Designing a minibinder for a four-helix bundle protein from the PVC group

The target, a four-helix bundle protein from the PVC group, offers a helical surface where nonpolar side chains lie among flexible arginines and lysines. The chemical problem is that covering such a surface strips water from both kinds of group, which is favorable for the nonpolar ones and costly for the charged ones. All structures and binding outcomes here are computed, not measured in a laboratory.

Target sequence: MTIRRFEEIEGWQLARELTTQVYAVATRGAFAKDFGLRDQITRASGSAMHNIAEGFDGGSNAEFVKFLRYSQRSCSEVQSQLYVALDQSYISQDEFESIYEQAGKTHAKVGGFIRYLLRTKNQEP

Starting binder, 78 residues: QDIFDRLLELAEELEKRIEAAEPGSAEHRRLLMLQERVNEIYERADAEEARARRNGEHDDEEEFELQAMAEAIERALQ

The two are predicted to dock like this:
Amino acid sequence: MTIRRFEEIEGWQLARELTTQVYAVATRGAFAKDFGLRDQITRASGSAMHNIAEGFDGGSNAEFVKFLRYSQRSCSEVQSQLYVALDQSYISQDEFESIYEQAGKTHAKVGGFIRYLLRTKNQEP
Amino acid sequence: QDIFDRLLELAEELEKRIEAAEPGSAEHRRLLMLQERVNEIYERADAEEARARRNGEHDDEEEFELQAMAEAIERALQ
């Protein structure tokens, strides 16, 4: 399988959806006025997405996998920050669960892509 | 050190050495075998992380074994 553009990476597509869901809640009501948390969670979700794109453009599979691990860590970061948003009543339980699950799916899909790259003897994704 | 960070550092070092080694040489073949070993350890570490996330438990014995295996590869590269 040959991936020619980072937009073809399913983990990136899921991270883009995660970012969309995060922005949808972070720009509303009281959440939008907590500039600190809003900046942290939108930055973390964007990092999940952008690290995949940056790693794809790198020079080696080992470097690509390092950026994919950064993307996974950003997904976990979003999950941690969602607890703060929930505790402050900025998001509903349903919104928390939906975004939490999306971050988990993104983390898992990126993990599967890492395993794929590590099994490939050639250095191209 | 986090096992994933450690393994990825090894993978990067191995890629550099493989690129520099003469194709078909004994050293090139040795490095490729070590690279395959790093990949196997990574898959094992990844499986343990997935299990820990589902069960909420960390297997300390598995973690120590993974770290020991990574250390052995580091020593092989010295």
């Amino acid at each position: 399988m040959t991936i020619r553009r980072f937009e073809e990476i399913e983990g990136w597509q899921l991270a883009r959806e995660l970012t969309t869901q995060v922005y949808a809640v972070a720009t509303r009501g009281a959440f939008a006025k907590d500039f600190g948390l809003r900046d942290q969670i939108t930055r973390a979700s964007g990092s999940a997405m952008h690290n995949i794109a940056e790693g794809f453009d790198g020079g080696s599979n080992a470097e690509f996998v390092k950026f994919l691990r950064y993307s996974q860590r950003s997904c976990s970061e979003v999950q941690s920050q969602l607890y703060v948003a929930l505790d402050q009543s900025y998001i509903s339980q349903d919104e928390f669960e939906s975004i939490y699950e999306q971050a988990g799916k993104t983390h898992a899909k990126v993990g599967g892509f890492i395993r794929y790259l590590l099994r490939t003897k050639n250095q191209e994704p | 050190q986090d096992i994933f960070d450690r393994l990825l550092e090894l993978a990067e070092e191995l890629e550099k050495r493989i690129e520099a080694a003469e194709p078909g040489s004994a050293e090139h073949r040795r490095l490729l075998m070590l690279q395959e070993r790093v990949n196997e350890i990574y898959e094992r570490a990844d499986a343990e992380e997935a299990r820990a996330r589902r069960n909420g438990e960390h297997d300390d014995e598995e973690e120590f074994e993974l770290q020991a295996m990574a250390e052995a590869i580091e020593r092989a590269l010295q």

The starting design has no reliably predicted position on the target. Each round makes one edit to the best design so far.

Round 1 tries Y42Q in binder helix 2. The mutant is predicted to bind less avidly than the starting design. An aromatic ring gives way to a smaller, polar amide, but neither design is placed reliably enough to tie the loss to a contact.

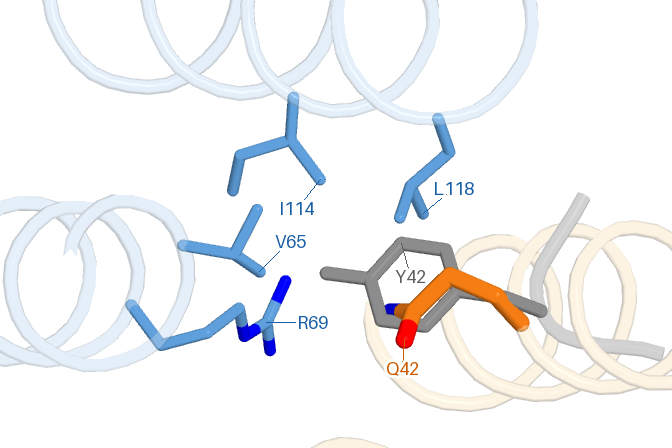
Y42Q is shown with the old side chain in gray, the new one in orange, and target residues V65, R69, I114 and L118 in blue. Only one of the repeated predictions is pictured each time, with dashes for its possible hydrogen bonds; some don't hold up in repeat predictions, and the text doesn't count them.

In round 2, E36S in helix 2 gives about the same predicted affinity. The edit shortens the side chain and removes a negative charge, and the binder's placement stays uncertain.

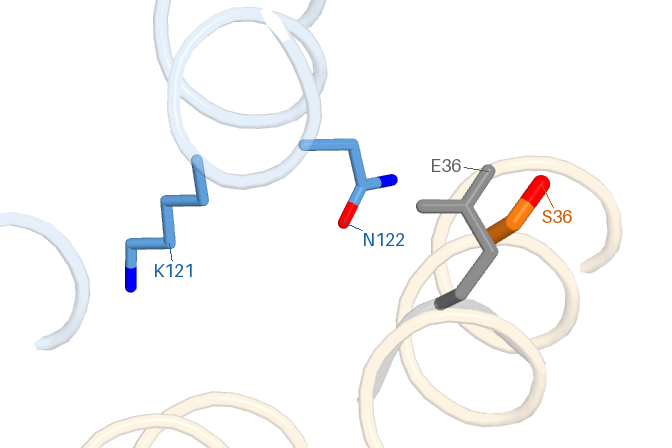
E36S is shown with target residues K121 and N122.

Round 3 makes Y42W. Once it is in the sequence, affinity is expected to be roughly unchanged. Tryptophan keeps the position aromatic and enlarges it, without settling how the binder sits.

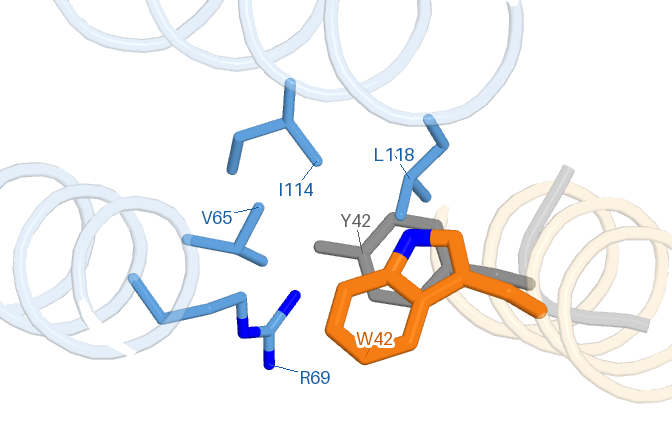
Y42W is shown with target residues V65, R69, I114 and L118.

Round 4 tries E49N in helix 2, and the mutant is predicted to bind less avidly. Losing a negative charge may be costly against an arginine-rich surface, though there is no dependable complex to confirm this.

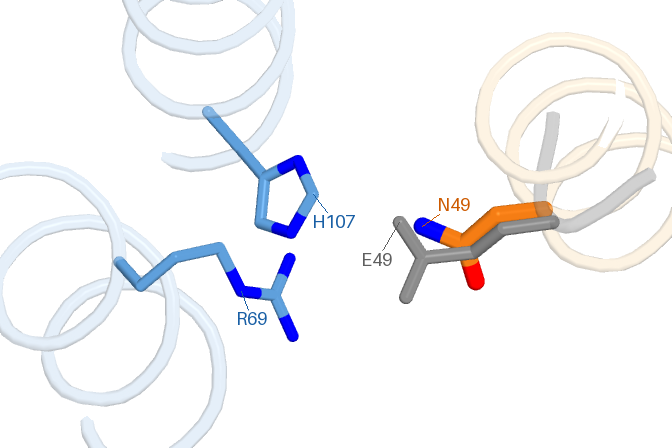
E49N is shown with target residues R69 and H107.

In round 5, E15N in helix 1 leaves predicted affinity about level. This too swaps a carboxylate for a shorter, neutral amide, and the contacts are uncertain both before and after.

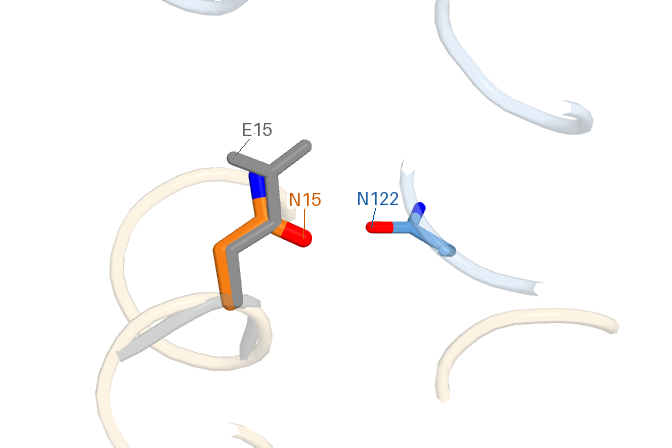
E15N is shown with target residue N122, with the old binder laid onto the new pose.

Round 6 makes E12K in helix 1. With this charge reversal in place, affinity is expected to stay much the same. The binder still has no clear placement, and the starting sequence remains the best design so far.

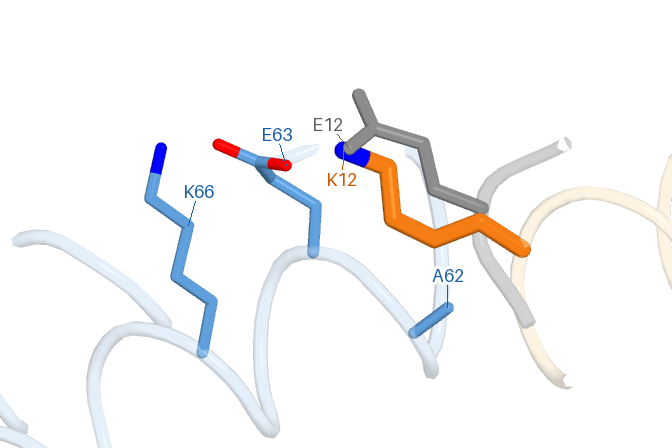
E12K is shown with target residues A62, E63 and K66.

Round 7 tries A11L in helix 1. The mutant is predicted to bind more avidly, and the edit is carried forward. The binder now takes up a defined position, in which its L11 just grazes target A62 and L118. Such light contact hardly explains the gain by itself, so the larger nonpolar side chain may also help organize the binder's own helices.

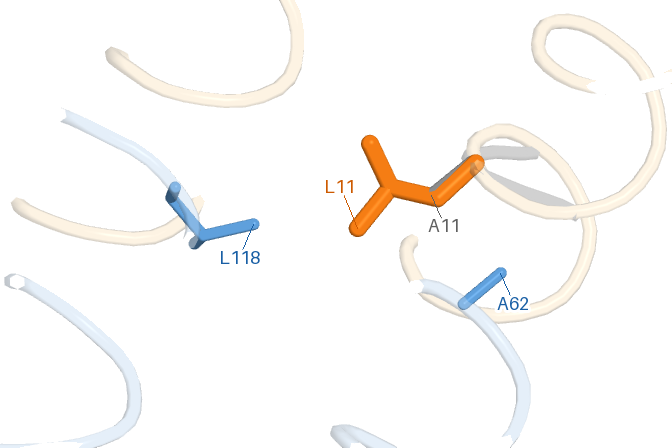
A11L is shown with target residues A62 and L118.

In round 8, D2Y in the binder's N-terminal loop gives predicted affinity on a par with the A11L design and is not kept. Binder D2 forms a salt bridge with target R73, whereas tyrosine hydrogen-bonds to target R69. Elsewhere, binder D46 gains a salt bridge with R69, and binder E43 stops resting against target R115. These exchanges may roughly cancel.

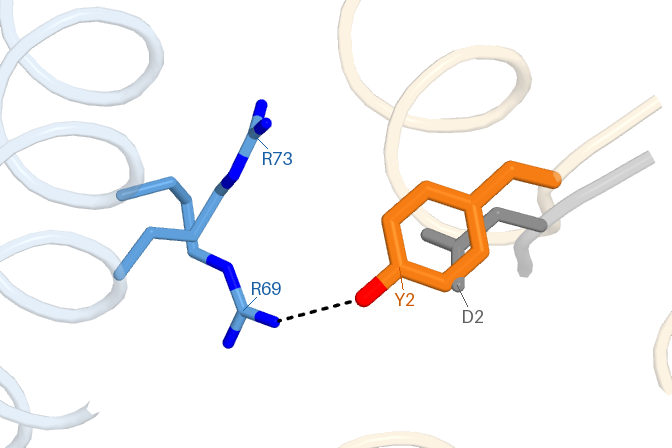
D2Y is shown with target residues R69 and R73.

Round 9 makes R53F in helix 2. Once it is in the sequence, affinity is expected to be lower. Binder R53 hydrogen-bonds to target S76 and Q79 and lies against target H107, while phenylalanine finds no lasting partner. A new contact between binder E15 and target A62 does not make up the difference. This polar patch seems to suit a long hydrogen-bond donor better than a nonpolar ring.

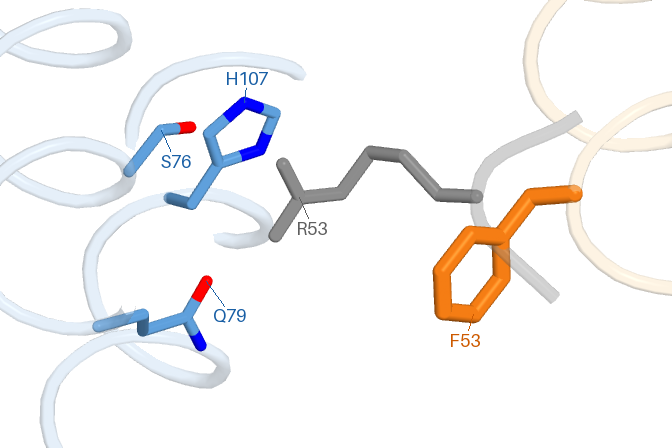
R53F is shown with target residues S76, Q79 and H107.

Round 10 tries L8I in helix 1. The mutant is predicted to bind far more avidly, so the best design so far now carries both A11L and L8I. Leucine and isoleucine touch the same target residues, V65, K66 and R69. The new contacts appear elsewhere: binder E12 and E15 settle against target A62, and binder Y42 against target V65. Moving the side-chain branch closer to the backbone may let both helices seat more snugly.

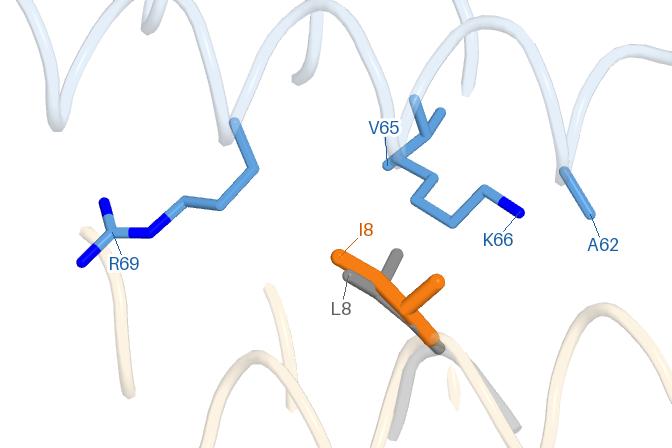
L8I is shown with target residues A62, V65, K66 and R69.

In round 11, the neighboring edit L7I gives a predicted loss of affinity. Neither side chain at position 7 holds a contact with the target. Even so, binder I8 and Y42 both lose target V65, while Y42 picks up target R69 and binder E15 leans against target K121. The effect is probably indirect, with altered packing inside the binder shifting its binding face.

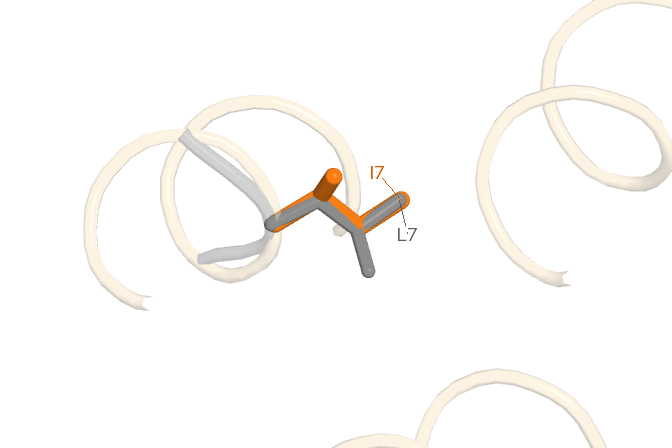
L7I is shown with no target residue close enough to be drawn.

Round 12 makes Y42Q again, now alongside A11L and L8I. With it in place, affinity is expected to be far lower. Binder Y42 lies against the nonpolar patch of target V65, I114 and L118, and with glutamine the binder can no longer be placed reliably. An amide is probably a poor cover for this patch, which agrees with round 1.

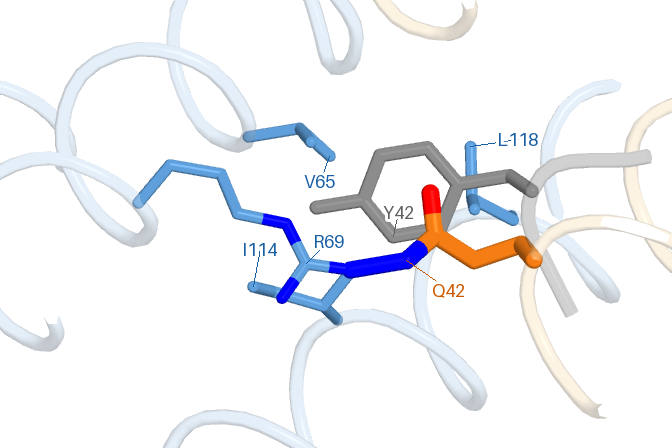
Y42Q is shown with target residues V65, R69, I114 and L118.

Round 13 tries Y42F, and the mutant is predicted to bind far less avidly. Only the hydroxyl is removed, yet the defined binding position is lost. Tyrosine's contacts with target V65, I114 and L118 do not explain this, since no hydrogen bond to the target is seen for it. An aromatic ring alone appears to be insufficient.

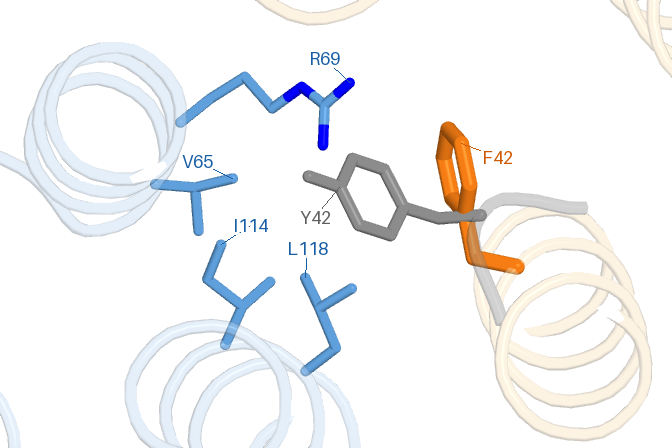
Y42F is shown with target residues V65, R69, I114 and L118, with the variant laid onto the earlier design's pose.

In round 14, D46Y in helix 2 gives a large predicted loss of affinity. Binder D46 forms a salt bridge with target R115, whereas tyrosine lies against target G111 and R115. Binder E43 takes up a salt bridge with R115, but binder Y42 loses target V65. The cost may come from losing a well-placed charge, from the ring's bulk displacing the helix, or from both.

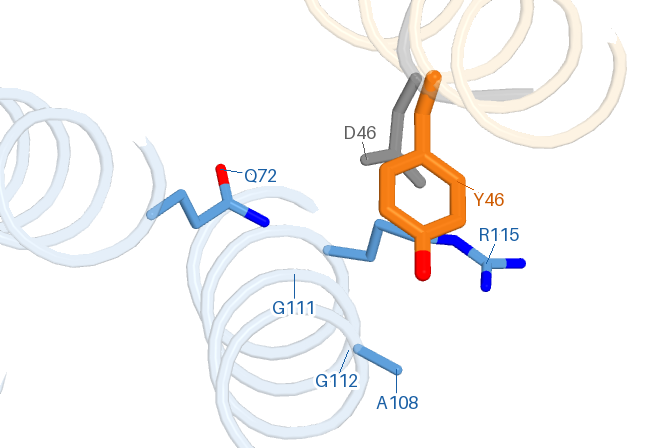
D46Y is shown with target residues Q72, A108, G111, G112 and R115.

Round 15 makes F4W in helix 1. Once it is in the sequence, affinity is expected to be far lower. Both rings rest against target R69, but with tryptophan, binder I8 loses its contact with target V65. The larger ring may prop helix 1 away from the surface.

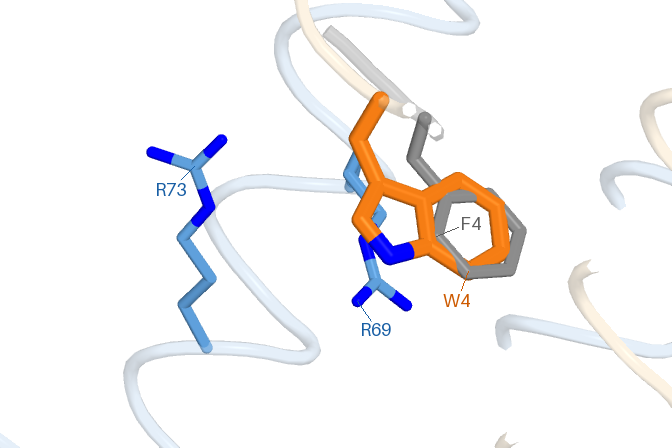
F4W is shown with target residues R69 and R73.

Round 16 tries E15R, and the mutant is predicted to bind far less avidly. Binder E15 hydrogen-bonds to target S60 and the backbone of target A62, nestles against A62, and forms a salt bridge with target K121. Arginine instead touches target L118, with the binder in a different pose. It cannot accept hydrogen bonds as a carboxylate does and is probably repelled by K121. The neutral result for E15N in round 5 plausibly reflects a design with no settled interface to lose.

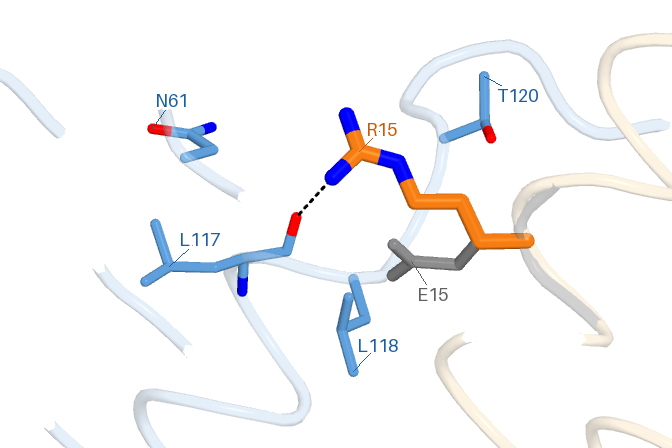
E15R is shown with target residues N61, L117, L118 and T120, with the old binder laid onto the new pose.

In round 17, F4L gives a large predicted loss of affinity. Leucine, like phenylalanine, touches target R69. Binder D2 and D5 gain salt bridges with R69 and binder N39 meets target N122, but binder Y42 loses target V65. Together with F4W, this suggests that phenylalanine's size and shape help seat the binder, and that new charge pairs do not compensate for a poorer fit.

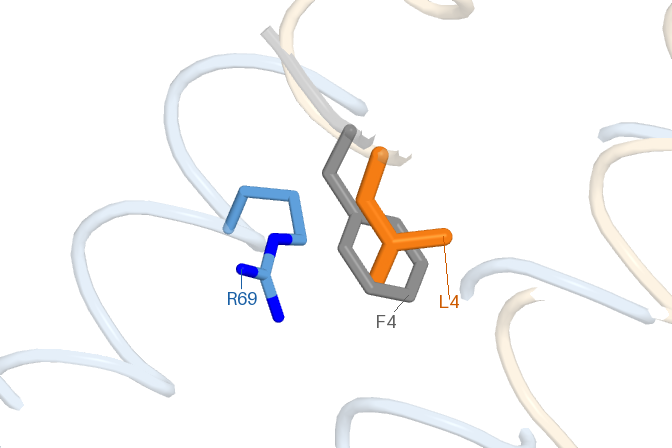
F4L is shown with target residue R69.

Round 18 makes E36R. With it in place, affinity is expected to be about unchanged, and the edit is not kept. Binder E36 has no persistent target partner, while in the variant both R36 and N39 of the binder touch target N122. These contacts at the rim seem to add little, and E36S likewise makes little difference in the starting design.

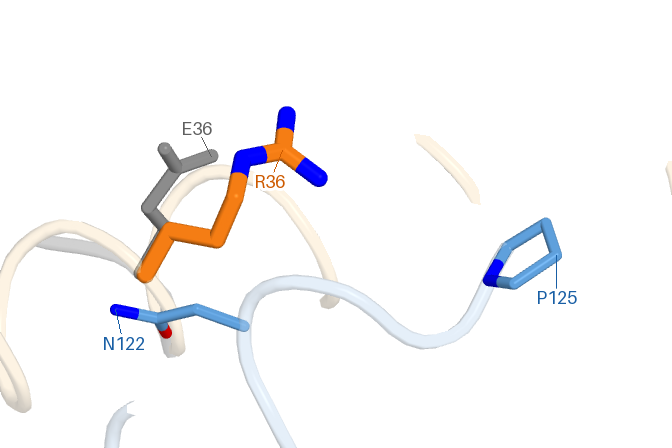
E36R is shown with target residues N122 and P125.

Round 19 tries Y42D, and the mutant is predicted to bind far less avidly. The ring that covers target V65, I114 and L118 is gone, and the binder has no dependable placement. Aspartate is probably too short to span this nonpolar patch, and its charge would be costly to bury there.

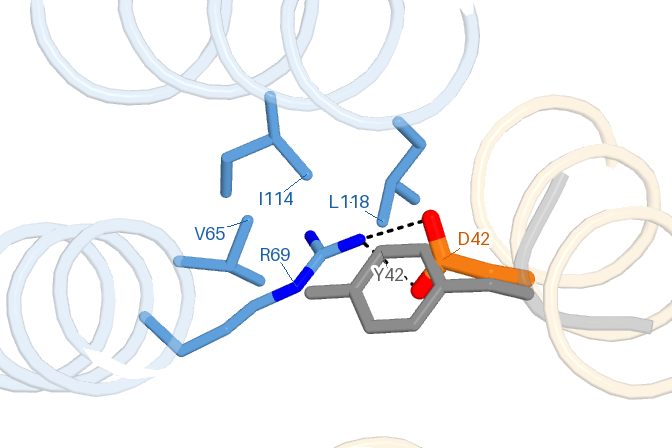
Y42D is shown with target residues V65, R69, I114 and L118.

The best design overall is the round 10 design, which carries A11L and L8I. It is predicted to bind far better than the start, and its interface is modelled with confidence.

Final binder: QDIFDRLIELLEELEKRIEAAEPGSAEHRRLLMLQERVNEIYERADAEEARARRNGEHDDEEEFELQAMAEAIERALQ

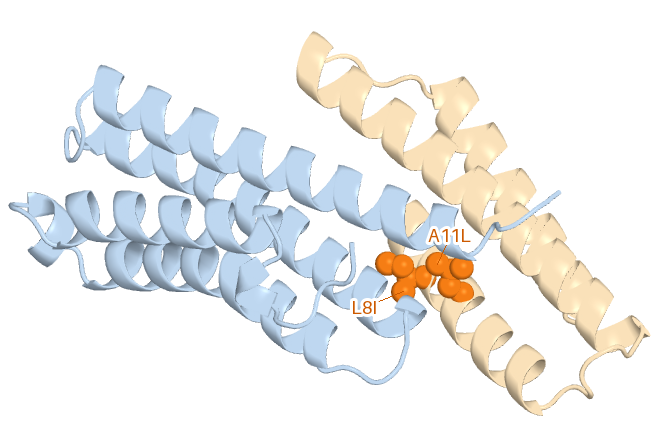
The whole final complex is shown with the target in pale blue, the binder in pale orange, and the side chains that differ from the start as orange spheres.

The predictions favor a binder that fits two helices closely over target A62, V65, I114 and L118. On the binder, this calls for isoleucine at position 8 and tyrosine at 42, with phenylalanine at 4 against target R69. Leucine is favored over alanine at 11 despite making little direct contact. The fit at target V65 is worth watching, since L7I, D46Y, F4W and F4L each lose a contact there and each lower predicted affinity.

Around this center, the predictions favor polar side chains matched to their partners: binder E15 for target S60, A62 and K121, binder D46 for target R115, and binder R53 for target S76, Q79 and H107. The final model also pairs binder D2 and D5 with target R73, binder E12 with target K66, binder E43 with target R119, and binder E49 with target R69, while binder N39 hydrogen-bonds to the backbone of target L118. The individual worth of these further contacts is less certain, and binder positions 2 and 36 tolerate the edits tried.

The changes to avoid in the binder are a positive charge at 15, aromatic rings in place of the charged side chains at 46 and 53, glutamine, aspartate or even phenylalanine at 42, tryptophan or leucine at 4, and isoleucine at 7.